# Mutations in a minibinder against a putative acetyltransferase from a viral metagenome

Target sequence: MEIRKAEIDDIPFLAKLGRKFHEDAGFSPIQSYDEMGFQESLMNIVDNPLAILITMWEEEAFVGALSGGLFPNFFAPSETIAQSGFLCVMPEFRKSQAAKDLTGIFEKWAENMGASIVTYFGNTQSLINKFRKRGFKKTDTVMSLRIKE

Starting minibinder: REAAERYLKSLSEGFEKITEKRLKRGEEIAASGDKSALVFVENLEEYKALVAAAAEVERAYVERKRKILLG

This is the structural model for those sequences.
């Protein structure tokens, strides 16, 4: 398996999968999905040195991806938090080490870039259990309401 | 006004410290001989360029925040 940063040429392919990522994460009842907008967001990540888009491949088959970025801690702006944007693994690879490998590389990048904290917005119990075994603590629950149609 | 200036100073100082930390981390990795620890860059020079690009983006962010908060 190969883990690498996304290249510009990968973005149309990733954008086509975006509706599935959006639905699998449970966003569709609340958040809109716009394929062209998502494509633009991915391009901005690729060009941003404070962000990263990591892809994983088994030969020519797409295995999964993780996006994330670096942000100042709102309560202590001199501290930096590495925060995931999305993490996806294709169904046929979910029993593999893909998520562990993607998050491991993200965490190494975050460490090199000076982050003191790594935060994931996981939404499956299986993923939460894996994070907890690695010493992660649950710090918040995300609640969403659509207030404008 | 004074609160906004203290916030901006704390943010700017934080970005300066993190740039130093990033550079020090790169030197430590180079000294160790473990190139794979640089993650997605091929050598220390490319890593330093990444750090410089990040510092530029952070500097621009502070300036944008200043215009919003202080006009």
């Amino acid at each position: 398996m190969e883990i690498r940063k996304a290249e510009i040429d990968d973005i149309p392919f990733l954008a086509k999968l975006g509706r599935k990522f959006h639905e699998d994460a449970g966003f569709s009842p609340i958040q809109s999905y716009d394929e062209m907008g998502f494509q633009e967001s991915l391009m901005n990540i690729v060009d941003n040195p404070l962000a990263i888009l990591i892809t994983m491949w088994e030969e020519e088959a797409f295995v999964g991806a993780l996006s994330g970025g670096l942000f100042p801690n709102f309560f202590a702006p001199s501290e930096t938090i590495a925060q995931s944007g999305f993490l996806c693994v294709m169904p046929e690879f979910r029993k593999s080490q893909a998520a562990k490998d993607l998050t491991g590389i993200f965490e190494k990048w975050a460490e090199n870039m000076g982050a003191s904290i790594v935060t994931y917005f996981g939404n499956t119990q299986s993923l939460i259990n894996k994070f907890r075994k690695r010493g992660f603590k649950k710090t918040d629950t995300v609640m969403s309401l659509r207030i404008k149609e | 006004r004074e609160a906004a200036e203290r916030y901006l100073k704390s943010l700017s100082e934080g970005f300066e410290k993190i740039t130093e930390k990033r550079l020090k981390r790169g030197e430590e990795i180079a000294a160790s001989g473990d190139k794979s620890a640089l993650v997605f860059v091929e050598n220390l020079e490319e890593y330093k360029a990444l750090v410089a690009a990040a510092a530029e983006v952070e500097r621009a962010y502070v300036e944008r925040k200043r215009k919003i908060l202080l006009g």

All structures and binding effects below were computed, and experiments might show otherwise.

## 1. A37L and Y47F

The mutant carrying A37L and Y47F was predicted to bind more tightly than the starting design and became the current lead. Binder loop position 37 kept its backbone hydrogen bond to target N112, although neighboring L38 lost its own. In helix 2, removing the Y47 hydroxyl exchanged a hydrogen bond to the N112 backbone for packing against that residue. Binder K21 gained a hydrogen bond to the target G114 backbone, and binder L50 reached target M113. Neither mutation was tested alone.

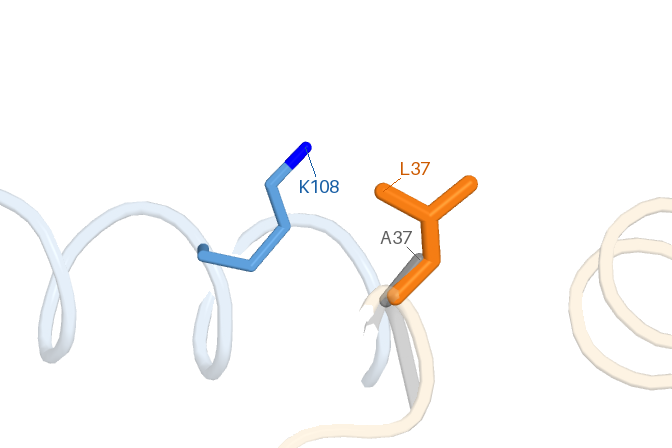
A37L beside target K108, with the old side chain in gray, the new one in orange and target residues in blue. These views use one predicted model apiece and draw its polar contacts as dashes; the text goes by what most predictions agree on, which may be fewer bonds.

## 2. G14L, V39R and L50W

Together, G14L, V39R and L50W were predicted to be severely damaging. No reliable complex emerged. Binder G14 had grazed target S78, V39 had rested on target I105 and K108, and L50 on target P49 and M113. All the replacements were larger, so crowding was a possible cause.

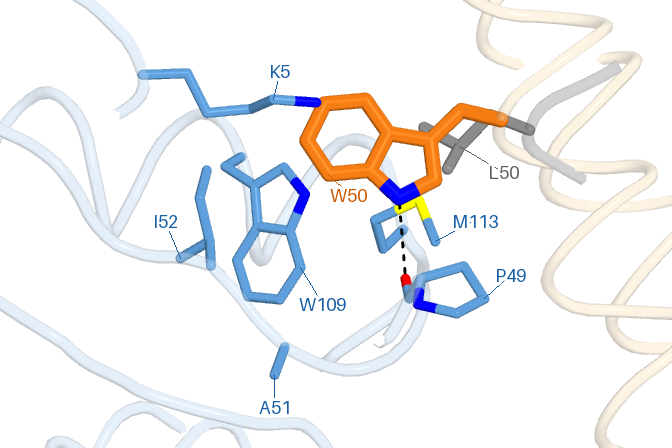
L50W among target P49, I52, W109 and M113.

## 3. I18A, N43S and A52E

I18A, N43S and A52E were predicted to be tolerated, with essentially no change, and were not retained. Shortening binder I18 in helix 1 removed its packing on target G114 and left only a glancing contact with T80. Binder positions 43 and 52 made no lasting contact before or after. New contacts from binder K21 to target S116 and binder V39 to target W109 may have compensated.

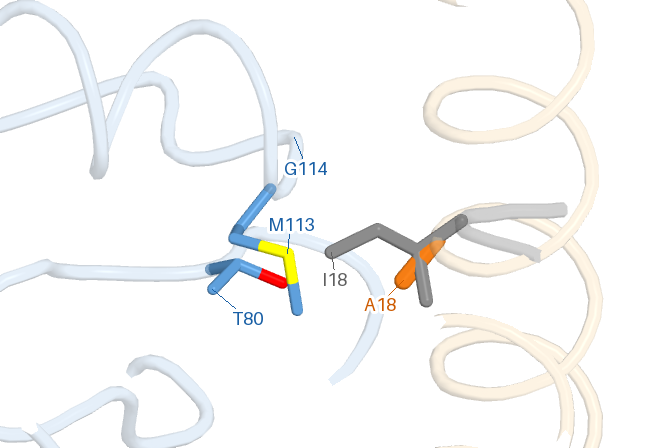
I18A with target T80, M113 and G114.

## 4. K17I and I18V

Tighter binding was predicted for K17I with I18V, and this mutant replaced the current lead. Binder position 17, previously without a steady contact, now brushed target S78. The smaller V18 stayed on target G114 but left T80, while binder V39 gained target W109. That added hydrophobic packing may have helped.

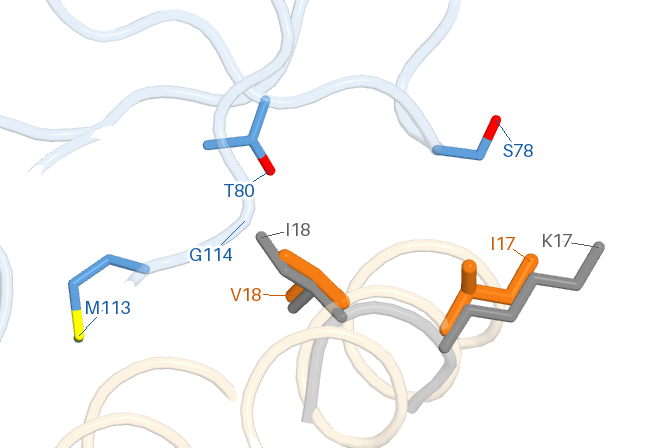
K17I and I18V near target S78, T80 and G114.

## 5. R25W and A53Q

The R25W, A53Q mutant was predicted to bind much more weakly. In binder helix 1, R25 had formed a salt bridge with target E111 and a hydrogen bond with N112. Tryptophan lay against both but made neither bond, a plausible reason for the decline. Binder Q53 still met target P49, whereas V18 lost target G114.

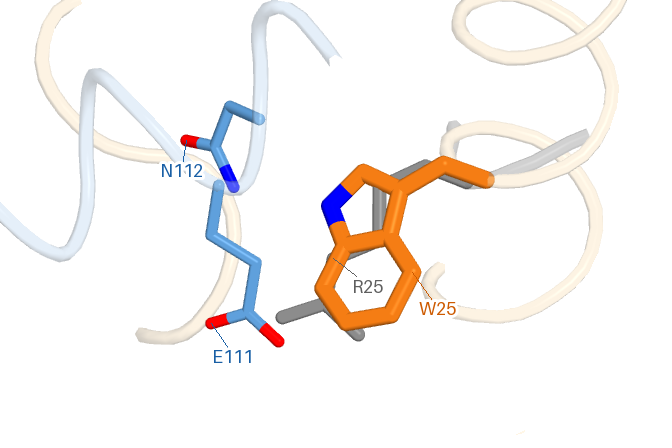
R25W against target E111 and N112.

## 6. F40Q and V57L

A large predicted loss of binding followed F40Q and V57L. Binder loop residue F40 had nestled among target R4, K5, I52, I54 and I105. Glutamine abandoned this largely hydrophobic patch to pack and hydrogen-bond with target W109, probably a poor exchange. Binder L57 preserved the contacts with target P49 and L50, but binder V39 lost target I105.

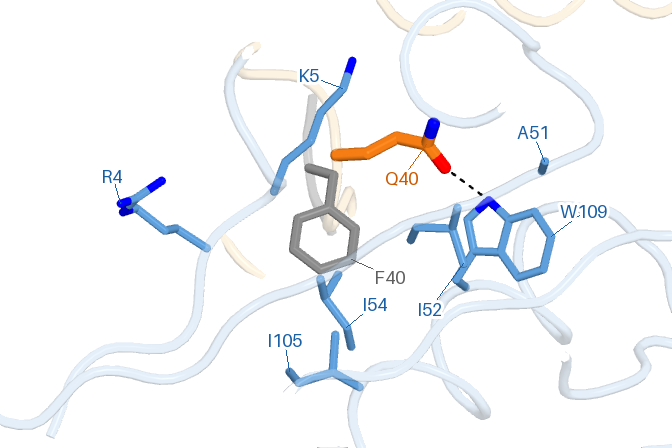
F40Q among target I52, I54, I105 and W109.

## 7. V18L and F47Q

Combining V18L with F47Q was predicted to be highly damaging. Binder L18 still lay on target G114, but Q47 scarcely reached target N112, against which the phenylalanine had packed. Losing the ring may have mattered, although a poorer leucine fit could not be excluded.

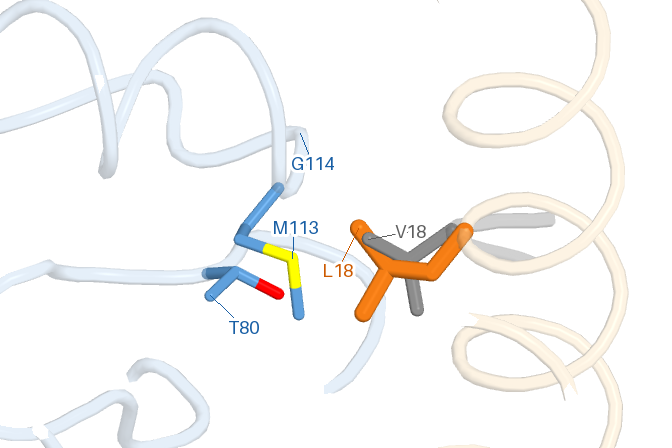
V18L beside target T80, M113 and G114.

## 8. F15M and A54E

With F15M and A54E, predicted binding was far weaker. No dependable binding mode was found. Binder F15 had only skimmed target P72, whereas A54 in helix 2 had sat against target P49 and L50. That nonpolar surface may have accommodated a longer, charged side chain poorly.

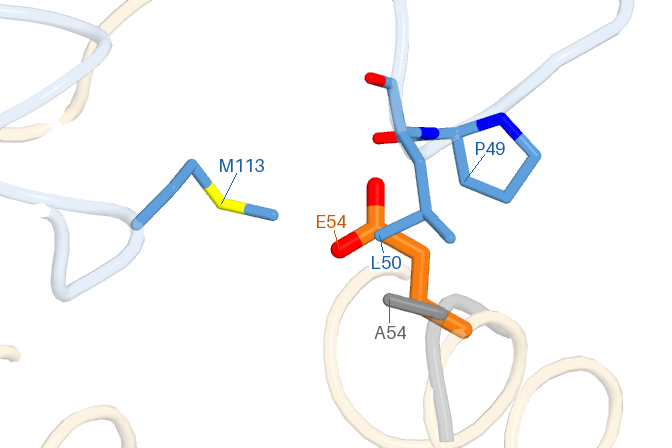
A54E laid onto the earlier design's pose, with target P49, L50 and M113.

## 9. V18T and I29Q

V18T and I29Q were predicted to weaken binding sharply. Binder T18 hydrogen-bonded to target T80 instead of packing on G114, and position 29 remained marginal to target N112. The binder also lost the bond from R25 to target N112 and the packing of V39 on target I105. These losses may have outweighed the new bond and a gained contact between binder F15 and target P72.

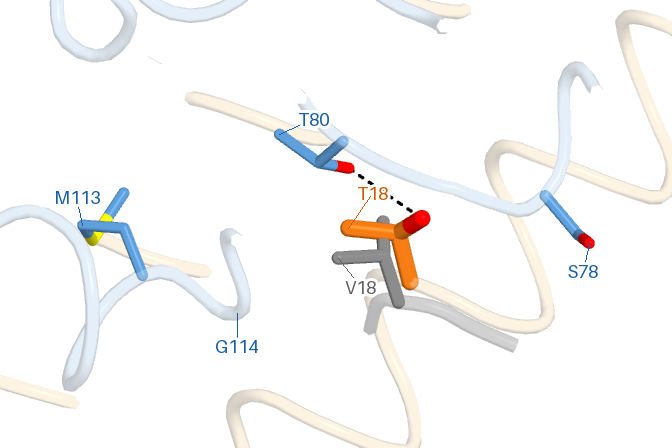
V18T near target S78, T80 and G114.

## 10. R25Q and F40L

The mutant with R25Q and F40L was predicted to bind more weakly. Neutral Q25 hydrogen-bonded to the target E111 backbone but gave up the salt bridge and the contacts with N112, and binder V18 left target G114. Binder L40 met the same target residues as F40, which pointed tentatively to position 25 as the cause.

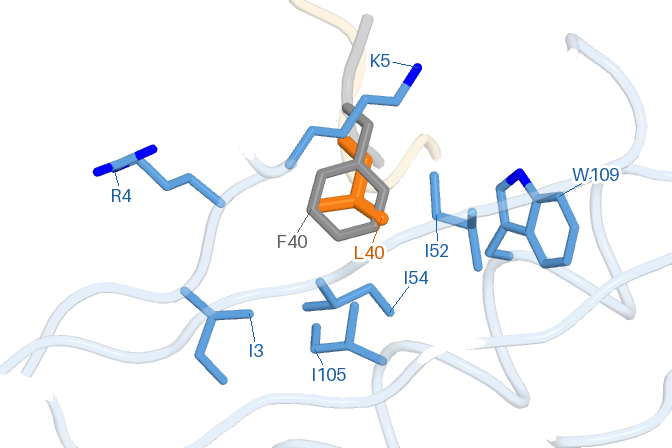
F40L among target R4, K5, I52, I54 and I105.

## 11. V18L, F40Y and A54R

V18L, F40Y and A54R were jointly predicted to be very damaging. The binder could not be placed with confidence. Burying a hydroxyl at position 40 among the target isoleucines, or setting arginine against target P49 and L50, could each have been costly. V18L had also occurred in the much weaker mutant 7, so no single cause could be assigned.

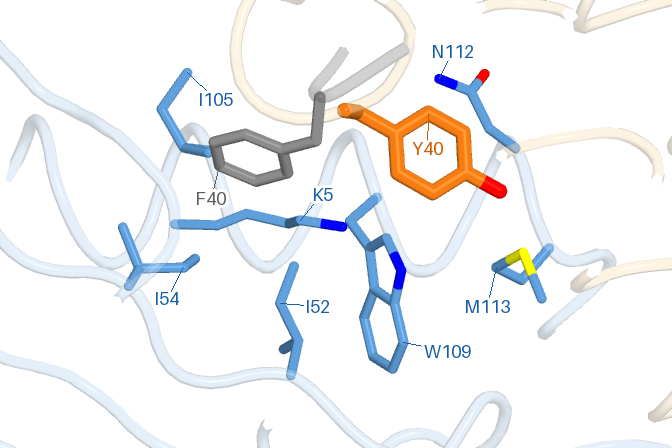
F40Y among target I52, I54, I105 and W109.

## 12. V18I and V39P

Predicted binding weakened with V18I and V39P. Restoring binder I18 recovered packing on target T80. In the binder loop, P39 kept target I105 and K108 but lost W109, and binder K21 lost its bond to target G114. Proline may have constrained the loop, although the reversion at position 18 could also have contributed.

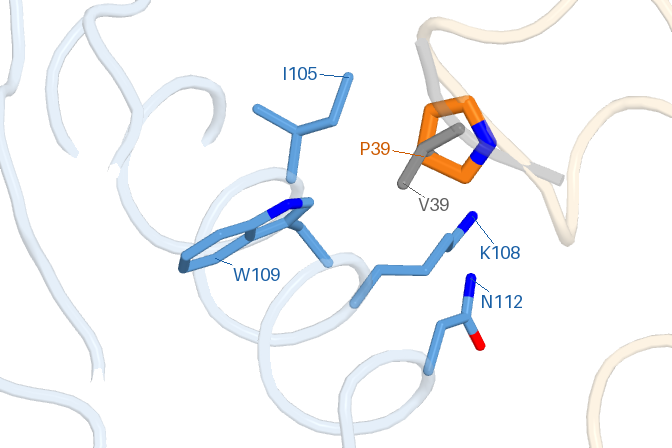
V39P with target I105, K108 and W109.

## 13. L11V and K21Y

The helix 1 pair L11V and K21Y was predicted to be damaging. Binder V11 contacted target P77 instead of P72. Y21 still packed on target G114, but its hydrogen bond went to the E111 backbone rather than that of G114. Binder V39 lost target W109 while F15, L38 and F40 gained contacts, so the contacts did not clearly explain the decline.

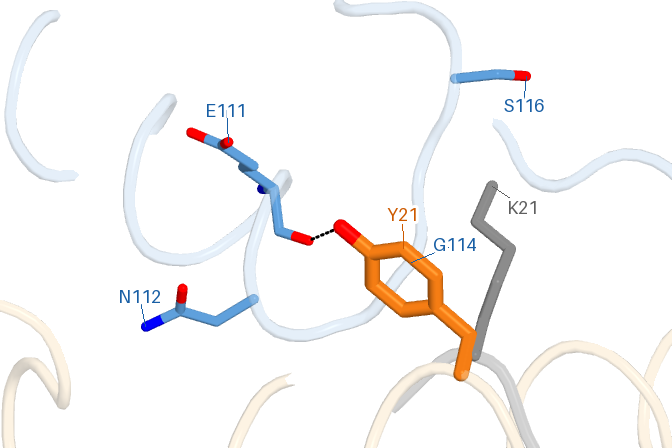
K21Y near target E111, N112 and G114.

## 14. K21Q and R25Y

Much weaker binding was predicted for K21Q with R25Y. Binder Q21 lost the hydrogen bond to target G114 and hardly touched it. Y25 packed and hydrogen-bonded with both target E111 and N112 but could not form a salt bridge. As in mutants 5 and 10, this suggested that neutral contacts did not replace the arginine's charge.

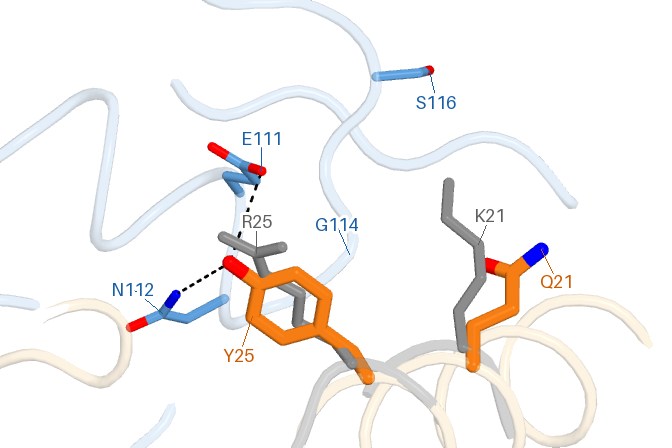
K21Q and R25Y with target E111, N112 and G114.

## 15. R1S, L38F and R64S

R1S, L38F and R64S were predicted to be advantageous together, and the mutant became the current lead. Binder positions 1 and 64 had no persistent target contact, and F38, like L38, only grazed target N112. The mutated residues' contacts thus offered no explanation. New packing of binder F15 on target P72 and binder F40 on target I3 may have contributed, though both had also appeared in weaker mutants.

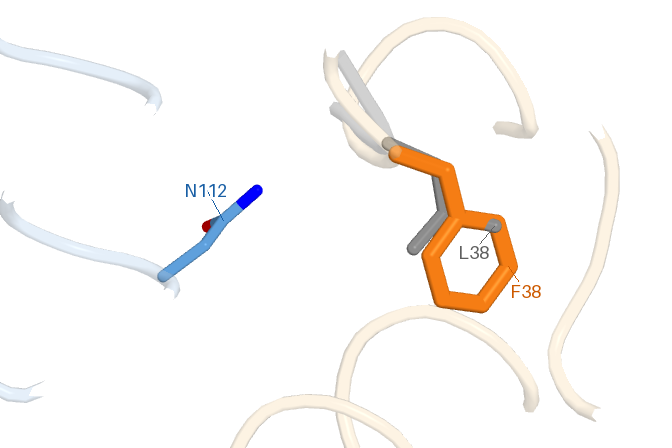
L38F beside target N112.

## 16. F15I, R22I and L50M

The F15I, R22I, L50M mutant was predicted to bind far more weakly. It yielded no credible pose. Binder R22 had packed on target M113 and donated a hydrogen bond to its backbone, which an isoleucine side chain cannot do. The packing of binder F15 on target P72, and of binder L50 on target P49 and M113, may also have suffered.

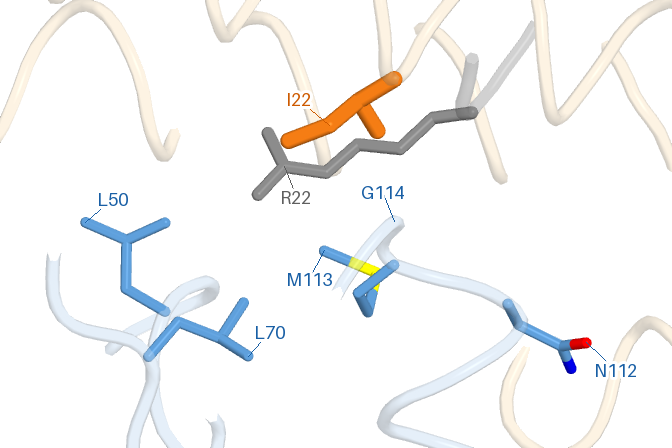
R22I near target N112, M113 and G114.

## Final design and target preferences

Mutant 15 was the best overall, carrying R1S, K17I, I18V, A37L, L38F, Y47F and R64S. It had a confidently modelled interface and was predicted to bind much more tightly than the starting design.

Final sequence: SEAAERYLKSLSEGFEIVTEKRLKRGEEIAASGDKSLFVFVENLEEFKALVAAAAEVERAYVESKRKILLG

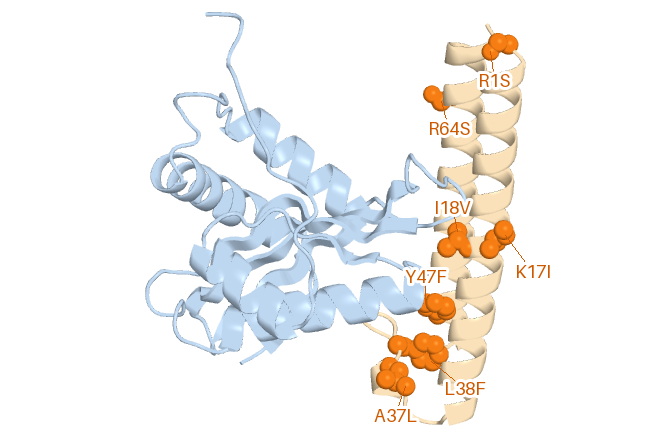
The final complex, with the target in pale blue, the binder in pale orange and side chains that differ from the start as orange spheres.

Because mutations were combined, preferences at individual positions remained inferences. Around target E111 to G114, the predictions favored binder R25 for its salt bridge, R22 for its bond to the M113 backbone, and retention of K21. They also favored V18 against target G114, and F47 and the L37 backbone against target N112.

Elsewhere, the predictions favored nonpolar side chains: binder F40 on the patch containing target I3, I52, I54 and I105, V39 against target I105, K108 and W109, and L11 and F15 on target P72. Binder L50, A53, A54 and V57 covered the target's P49 and L50 loop.

The predictions disfavored mutants with a neutral residue at binder position 25, a polar group at 18, 40 or 47, arginine or proline at 39, tryptophan or methionine at 50, or a long, charged side chain at 54.